Researcher: The target is a tetratricopeptide repeat protein from Orientia tsutsugamushi.

Target sequence: MFKYRPDFLDAYNNKGTALYILEQYQDAIENFDFDIKYQPDFSDAYNNKGIALNKLRQHQEAVESCNLAIKYDSDNVYAYQLANELAKKIKKSNLRIITD

Starting nanobody, numbered sequentially along the chain: QVQLQESGGGLVMTGGSLRLSCAVSGRSFDFYDMAWFRQAPGKEREFVSGMYIIFGSTYSADSVKDRFTISRDKTKNTVYLQMNSLKPEDTAVYYCAARDLFSSSGLWRPSNMAYWGQGTQVTVSS

Co-folded model of the target and the binder:
């Protein structure tokens, strides 16, 4: 069905996803951070972290994570959706628009 | 275990409109990205319109982006495809599809979808 990753990396992603669904966003981020630690160029982990950071309203950190997701996979559609959402929230709060 | 059931297909004249429904049962659609695909006779199944559930953002294929709109009604756990300015080229079986959160790169390919409805026929006549 899905292409596998090494067992322990999939476990961190799966646990982070489950925690995100339970609205435990900080704990989800910890699991995505473990995923990043062991595979630092895995675009999806940065995107998933950025989505959770956005839920915590930590918008600057979410932008940093989103940029890394795009850096490591310029075809990561979720990362561009996240970027669009962050731009709206920053503009809505009268913060500078982050577009780089 | 999620189940998808399409409805609303039928015969419509060129230039007309039609709204398809996809009833989601077994689980809330809040756990899935949702999409519409279509398949004309002798052709491969192709993406029509999709919704990223996390942000509610939508994307439609270039061939339909100004004419078709995906939407949802949370109280009915139902996803819709509003089809306007229909053309004979839109004649196809239309499928509702779903995929789990964080399970793909976000591309709208048939291979990236995990759950499918049975389809509903749309026929656009001259």
């Amino acid at each position: 069905m899905f292409k596998y990753r090494p067992d322990f990396l999939d476990a961190y992603n799966n646990k982070g996803t489950a925690l995100y669904i339970l609205e435990q966003y900080q704990d989800a981020i910890e699991n995505f951070d473990f995923d990043i630690k062991y595979q630092p160029d895995f675009s999806d982990a940065y995107n998933n972290k950025g989505i959770a950071l956005n839920k915590l309203r930590q918008h600057q950190e979410a932008v940093e994570s989103c940029n890394l997701a795009i850096k490591y996979d310029s075809d990561n559609v979720y990362a561009y959706q996240l970027a669009n959402e962050l731009a709206k929230k920053i503009k809505k709060s009268n913060l500078r628009i982050i577009t780089d | 275990q999620v189940q998808l059931q399409e409805s609303g297909g039928g015969l419509v004249m060129t230039g007309g409109s039609l709204r398809l429904s996809c009833a989601v049962s077994g689980r809330s659609f809040d756990f899935y990205d949702m999409a519409w695909f279509r398949q004309a006779p002798g052709k491969e199944r192709e993406f029509v319109s999709g919704m990223y559930i996390i942000f509610g953002s939508t994307y439609s294929a270039d061939s339909v982006k100004d004419r078709f709109t995906i939407s949802r009604d949370k109280t009915k756990n139902t996803v819709y495809l509003q089809m306007n300015s229909l053309k004979p080229e839109d004649t196809a079986v239309y499928y509702c599809a779903a995929r789990d959160l964080f399970s793909s790169s976000g591309l709208w390919r048939p291979s990236n979808m995990a759950y499918w409805g049975q389809g509903t026929q749309v026929t656009v006549s001259s």

Modeller: Every structure and outcome here comes from prediction, and no binding has been measured.

Researcher: What does Ser28Thr do in the nanobody's CDR1?

Modeller: It is predicted to strengthen binding and becomes the baseline. Neither residue holds a steady contact with the target, so any effect is probably indirect. Elsewhere, the binder's Ser105 gains contact with target Asn76 and a backbone hydrogen bond with target Tyr78, while the binder's Arg99 loses its bond to that tyrosine.

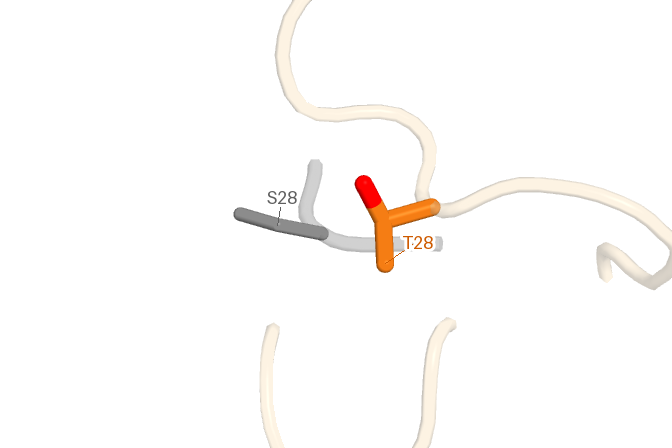
Ser28Thr has no target residue near enough to draw; close-ups show old side chains in gray, new ones in orange and target residues in blue. These views use one predicted model apiece and draw its polar contacts as dashes; the text counts only contacts that most of the models share.

Researcher: What about Ser104Gly, Ser105Asp and Gly106Arg in CDR3?

Modeller: The variant ranks far lower, with no reliable placement on the target. In the baseline, Ser105 bonds backbone to backbone with target Val77 and Tyr78, while its neighbors only graze the surface. New charges or altered flexibility may upset that pairing, but no single swap can be blamed.

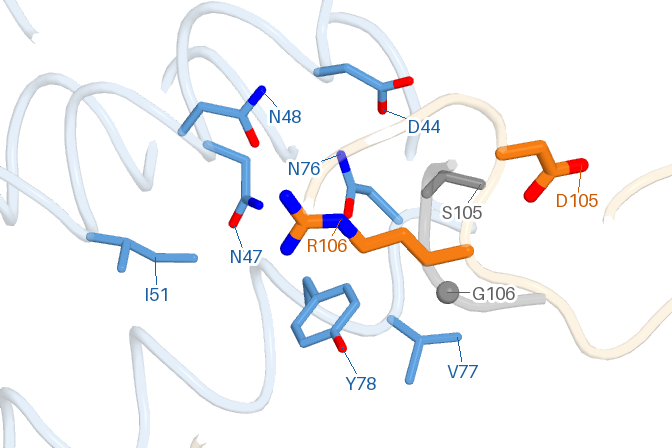
Ser105Asp and Gly106Arg are laid onto the earlier pose near target Asp44, Asn76, Val77 and Tyr78.

Researcher: And Phe55Arg in CDR2, with Arg99Leu in CDR3?

Modeller: That is a large predicted loss, and the docking becomes uncertain. Phe55 lies against Gln81, Leu82 and Glu85 on a target helix, whereas Arg99 just brushes target Tyr78. Arginine could in principle pair with Glu85, but it may be a poor substitute for a ring against leucine.

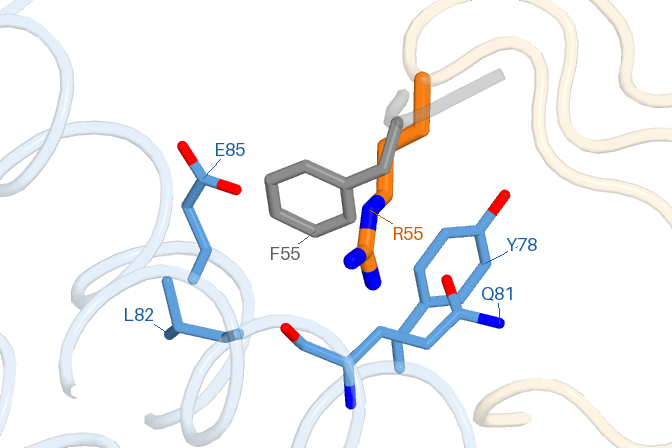
Phe55Arg is laid onto the earlier pose beside target Gln81, Leu82 and Glu85.

Researcher: How do Phe31Leu, Ser104Arg and Leu107Trp fare?

Modeller: They come out far behind in the prediction, without a dependable binding mode. Phe31 in CDR1 normally rests on target Ile21, and Leu107 in CDR3 on target Val77. Resizing both hydrophobic side chains while adding bulk at 104 may spoil the fit.

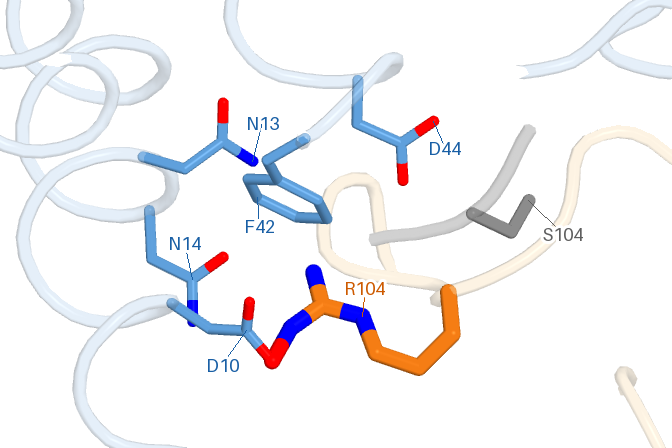
Ser104Arg is shown near target Asp10, Asn13 and Asp44.

Researcher: Suppose we take Asp33Tyr, Phe102Leu and Leu107Arg.

Modeller: Predicted affinity decreases sharply, and no convincing complex emerges. Asp33 in CDR1 hydrogen-bonds to target Tyr78, and Phe102 in CDR3 nestles among target Thr17, Tyr20, Phe32, Asn48 and Ile51. Both change along with the leucine on Val77, so the causes are entangled.

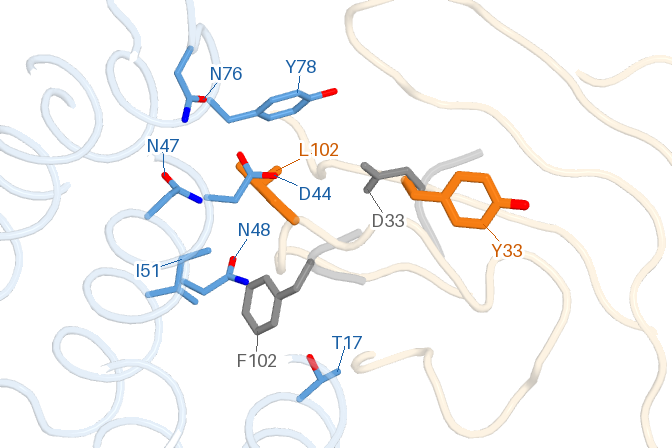
Phe102Leu and Asp33Tyr appear with target Thr17, Asn48, Ile51 and Tyr78.

Researcher: What happens with Asp33Trp, Ser105Tyr and Leu107Asn?

Modeller: They are predicted to weaken binding greatly, leaving the nanobody's position unresolved. Large rings replace small residues that bond to target Tyr78, and a polar amide replaces the leucine against target Val77. Crowding around that tyrosine is a plausible cause.

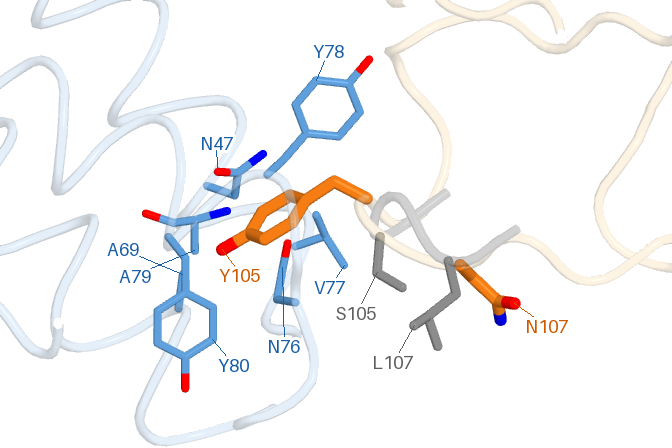
Ser105Tyr and Leu107Asn are laid onto the earlier pose near target Asn76, Val77 and Tyr78.

Researcher: And Ser104Asn with Ser105Gly?

Modeller: This variant ranks lower, so the baseline still carries only Ser28Thr. Asn104 merely skims target Asp44. Gly105 keeps the backbone bond with target Val77 but gives up the one with Tyr78 and the contact with Asn76. The binder's Arg99 regains its bond to Tyr78, while its Ile54 leaves target Ile51. The lost contacts may outweigh that recovery.

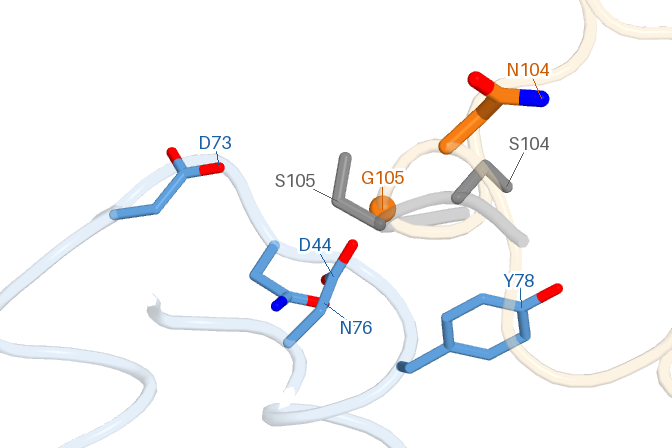
Ser105Gly and Ser104Asn are shown with target Asp44, Asp73, Asn76 and Tyr78.

Researcher: What do Arg99Met, Ser105Gly and Leu107Lys give?

Modeller: A predicted gain, and all three join the baseline. Lys107 trades the leucine's contact with target Val77 for a salt bridge to Asp73 and contact with Asp75, a good charge match for this acidic loop. Gly105 keeps its Val77 bond and, though it again gives up Asn76 and Tyr78, its backbone now bonds to target Asp44, as does Ser104's. Met99, like the arginine, hardly reaches Tyr78.

The binder's Phe102 also adds backbone bonds to target Asn48 and Tyr78, while its Leu101 loses target Tyr20. Since Ser105Gly also appears in a variant that ranks lower, its value may depend on its partners.

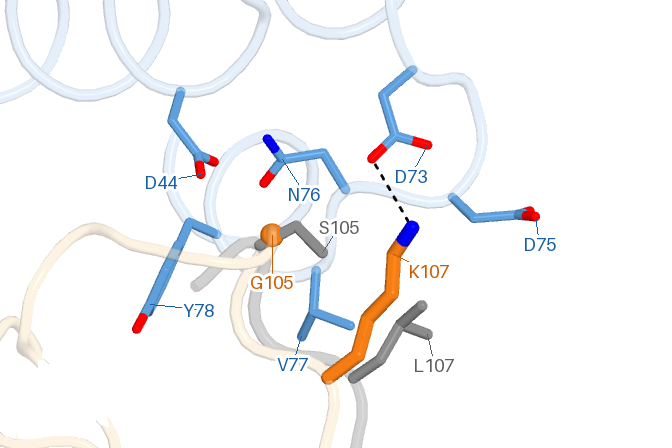
Ser105Gly and Leu107Lys are shown with target Asp44, Asp73, Asp75 and Val77.

Researcher: How about Tyr52Trp in CDR2 and Ser103Tyr in CDR3?

Modeller: Predicted affinity decreases. Trp52 covers the same target residues as the tyrosine, Val77, Tyr78 and Gln81, and Tyr103 makes only glancing contacts. The binder's Phe55 picks up target Ile51 and its Ser57 bonds to Gln81, but Phe102 loses its backbone bond to Asn48. The added bulk may nudge CDR3 out of place.

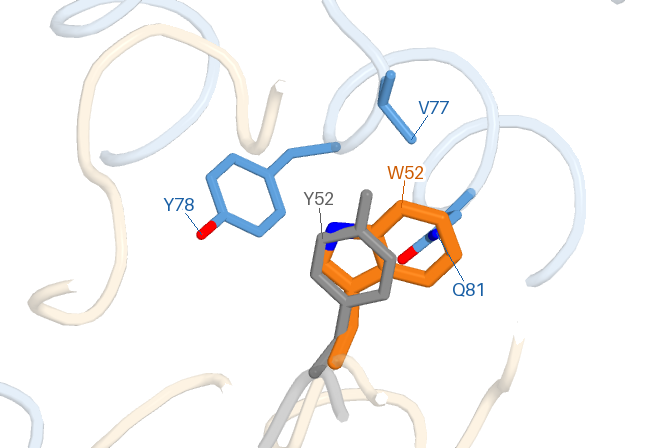
Tyr52Trp is shown against target Val77, Tyr78 and Gln81.

Researcher: What does Asp33Val do alone?

Modeller: It ranks far lower, with no trustworthy arrangement of the two proteins. Valine is similar in size to aspartate, but its side chain cannot hydrogen-bond to target Tyr78. This lone swap suggests the carboxylate matters, which also fits the variants carrying tyrosine or tryptophan here.

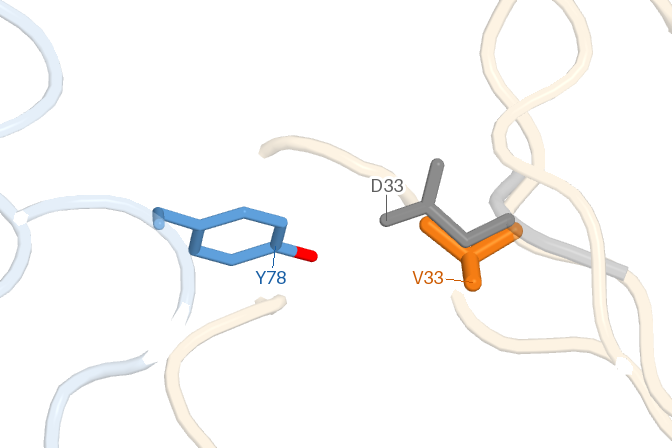
Asp33Val is laid onto the earlier pose beside target Tyr78.

Researcher: And Phe55Met with Phe102Val?

Modeller: The pair comes out behind in the prediction. Met55 keeps target Gln81 and Leu82 and exchanges Glu85 for Ile51, while the binder's Ser57 gains a bond to Gln81. Val102 loses the phenylalanine's packing and its backbone bonds to target Asn13, Asn48 and Tyr78. Valine looks too short for that pocket, though the methionine may contribute.

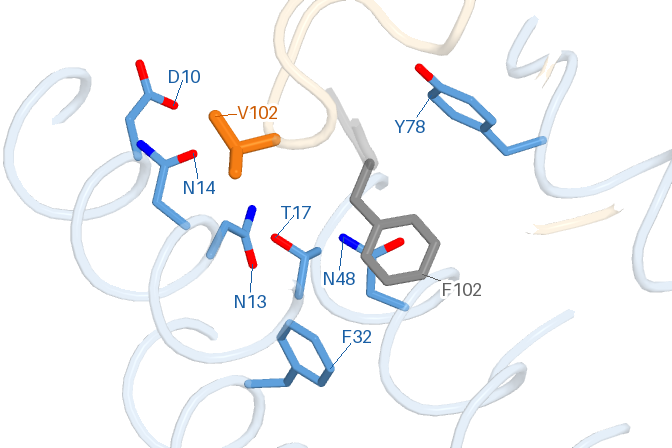
Phe102Val is shown among target Asn13, Thr17, Phe32, Asn48 and Tyr78.

Researcher: What follows from Tyr52Asn and Phe55Ala?

Modeller: A large predicted loss. Asn52 loses target Val77 and only brushes Tyr78 and Gln81, while Ala55 holds no lasting contact. The binder's Phe102 also slips from target Phe32. These smaller side chains probably leave too much of the helix uncovered.

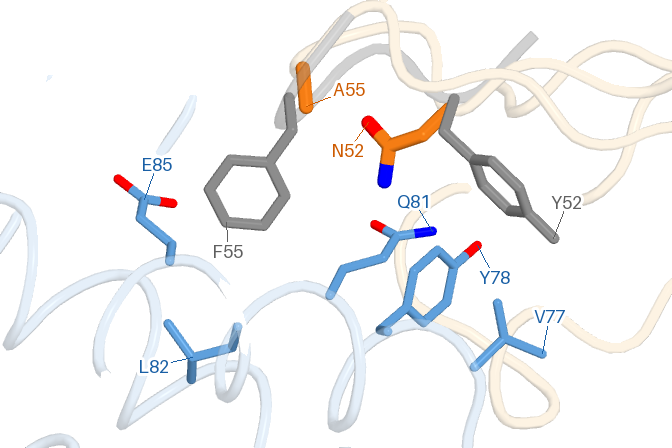
Tyr52Asn and Phe55Ala are shown with target Val77, Tyr78, Gln81, Leu82 and Glu85.

Researcher: How does Phe102Leu with Gly105Asn compare?

Modeller: It is predicted to weaken binding. Leu102 keeps target Thr17, Asn48 and Ile51 and leans on Tyr78, as the binder's Asp33 now does too, but it loses Tyr20, Phe32 and the bond to Asn13. Asn105 gains a bond to target Asp73 and contact with Asn76 while losing Asp44. Leucine seems to fill the pocket only partly, though either swap could be responsible.

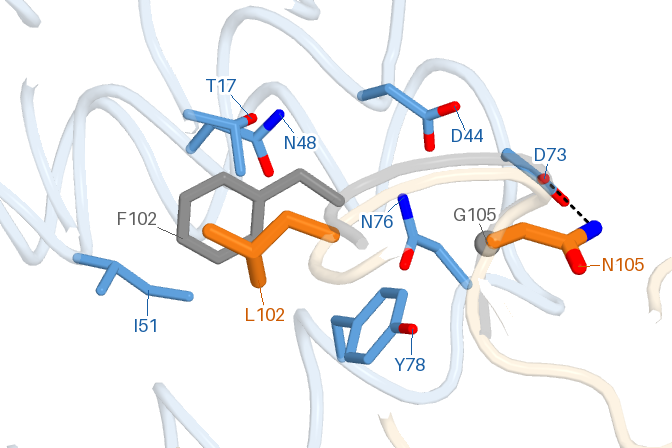
Phe102Leu and Gly105Asn appear with target Thr17, Asp44, Asn48, Ile51 and Asp73.

Researcher: What about Tyr52Gly, Ser103Ala and Ser104Ala?

Modeller: Predicted affinity decreases greatly. Gly52 has no side chain to cover target Val77, Tyr78 and Gln81. Ala103 stays peripheral, and Ala104 loses the backbone bond to target Asp44. The binder's Gly105 gains a backbone bond with Tyr78, but its Phe102 loses those to Asn48 and Tyr78. The missing ring and a shifted CDR3 may both matter.

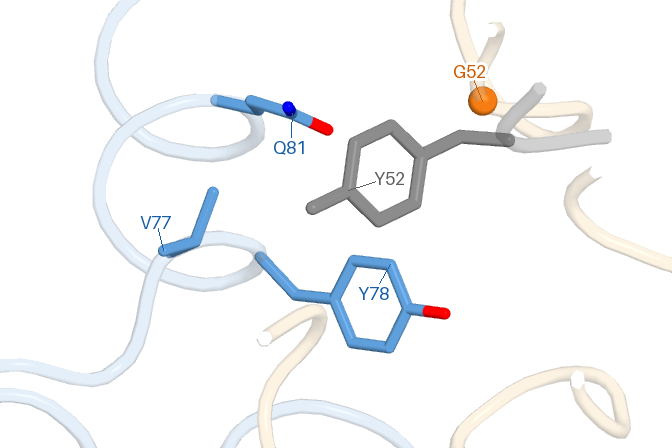
Tyr52Gly is shown beside target Val77, Tyr78 and Gln81.

Researcher: And Tyr52Arg with Gly105Lys?

Modeller: They rank far lower, and the prediction cannot settle on a complex. Arginine removes the ring against target Val77, Tyr78 and Gln81. Lysine adds a long side chain where the binder's backbone meets Asp44 and Val77, and it may not fit despite the acidic surroundings.

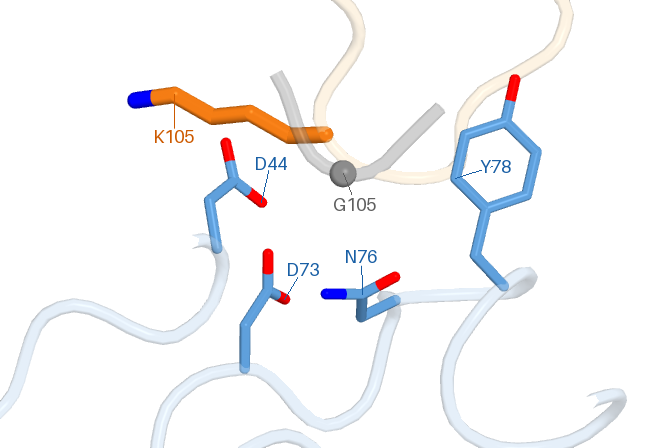
Gly105Lys is shown near target Asp44, Asp73, Asn76 and Tyr78.

Researcher: What do Asp100Asn and Trp108Leu do in CDR3?

Modeller: They come out ahead in the prediction and enter the baseline. Position 100 only grazes target Tyr78 before and after, and 108 makes no steady contact either way. The contacts do not explain the gain.

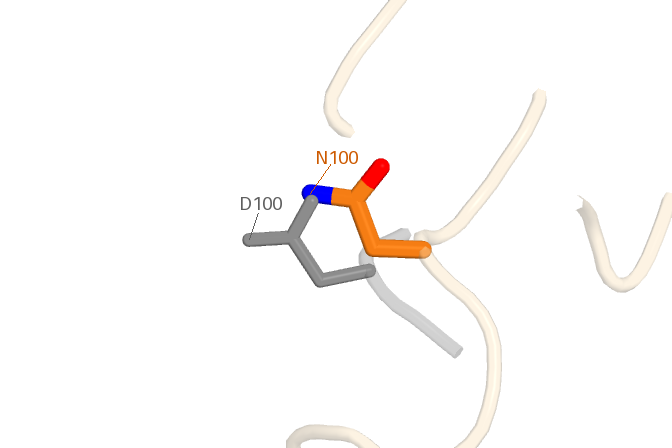
Asp100Asn is shown with no target residue near enough to draw.

Researcher: And Phe29Leu in CDR1 with Ser104Asn?

Modeller: Predicted affinity increases, and both are kept. Position 29 has no lasting target contact with either residue, and Asn104 preserves the serine's backbone bond to target Asp44, so the reason is unclear. Ser104Asn also features in a lower-ranking variant on an earlier baseline, and cannot take the credit alone.

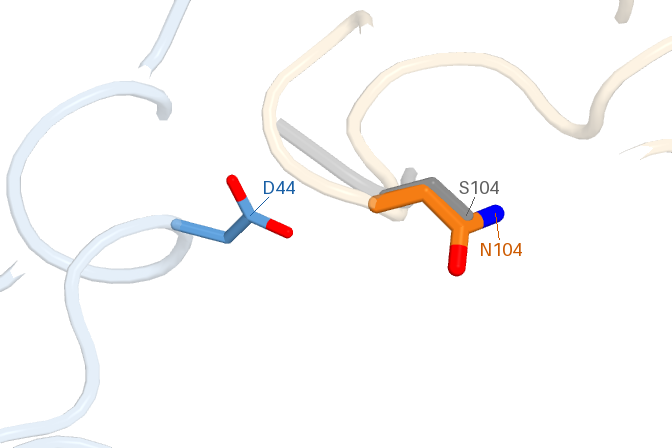
Ser104Asn is shown beside target Asp44.

Researcher: Which design is best overall?

Modeller: This last baseline, which ranks far higher than the start and has a confidently predicted interface. It carries Ser28Thr, Phe29Leu, Arg99Met, Asp100Asn, Ser104Asn, Ser105Gly, Leu107Lys and Trp108Leu.

Final sequence: QVQLQESGGGLVMTGGSLRLSCAVSGRTLDFYDMAWFRQAPGKEREFVSGMYIIFGSTYSADSVKDRFTISRDKTKNTVYLQMNSLKPEDTAVYYCAAMNLFSNGGKLRPSNMAYWGQGTQVTVSS

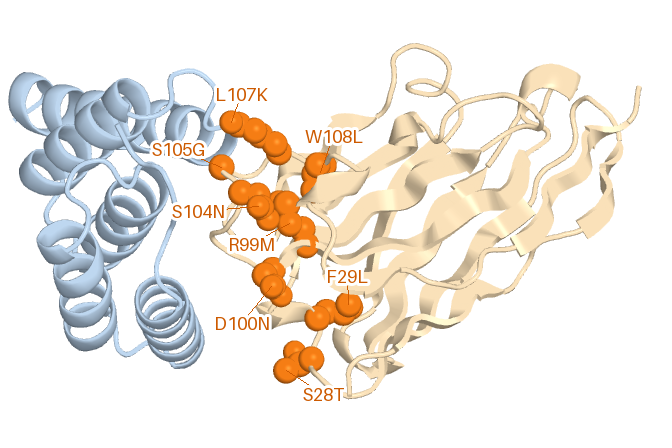
The final complex shows the target in pale blue, the binder in pale orange and side chains that differ from the start as orange spheres.

Researcher: What does this target want from a binder?

Modeller: The predictions favor aromatic rings at binder positions 52, 55 and 102: tyrosine over target Val77, Tyr78 and Gln81, phenylalanine along Gln81, Leu82 and Glu85, and phenylalanine in the pocket lined by Thr17, Tyr20, Phe32, Asn48 and Ile51. The binder's Phe31, Ile54 and Leu101 add hydrophobic cover around target Tyr20 and Ile21.

They also favor aspartate at 33 to bond with target Tyr78, the best-isolated preference here. The top design adds lysine at 107 facing target Asp73 and Asp75, and a CDR3 backbone that bonds to Asp44, Val77 and Tyr78, with glycine at 105. The predictions argue against replacing Asp33, shrinking the rings or exchanging them for arginine, and putting bulky side chains at 103 to 106, although most of that evidence comes from combined swaps.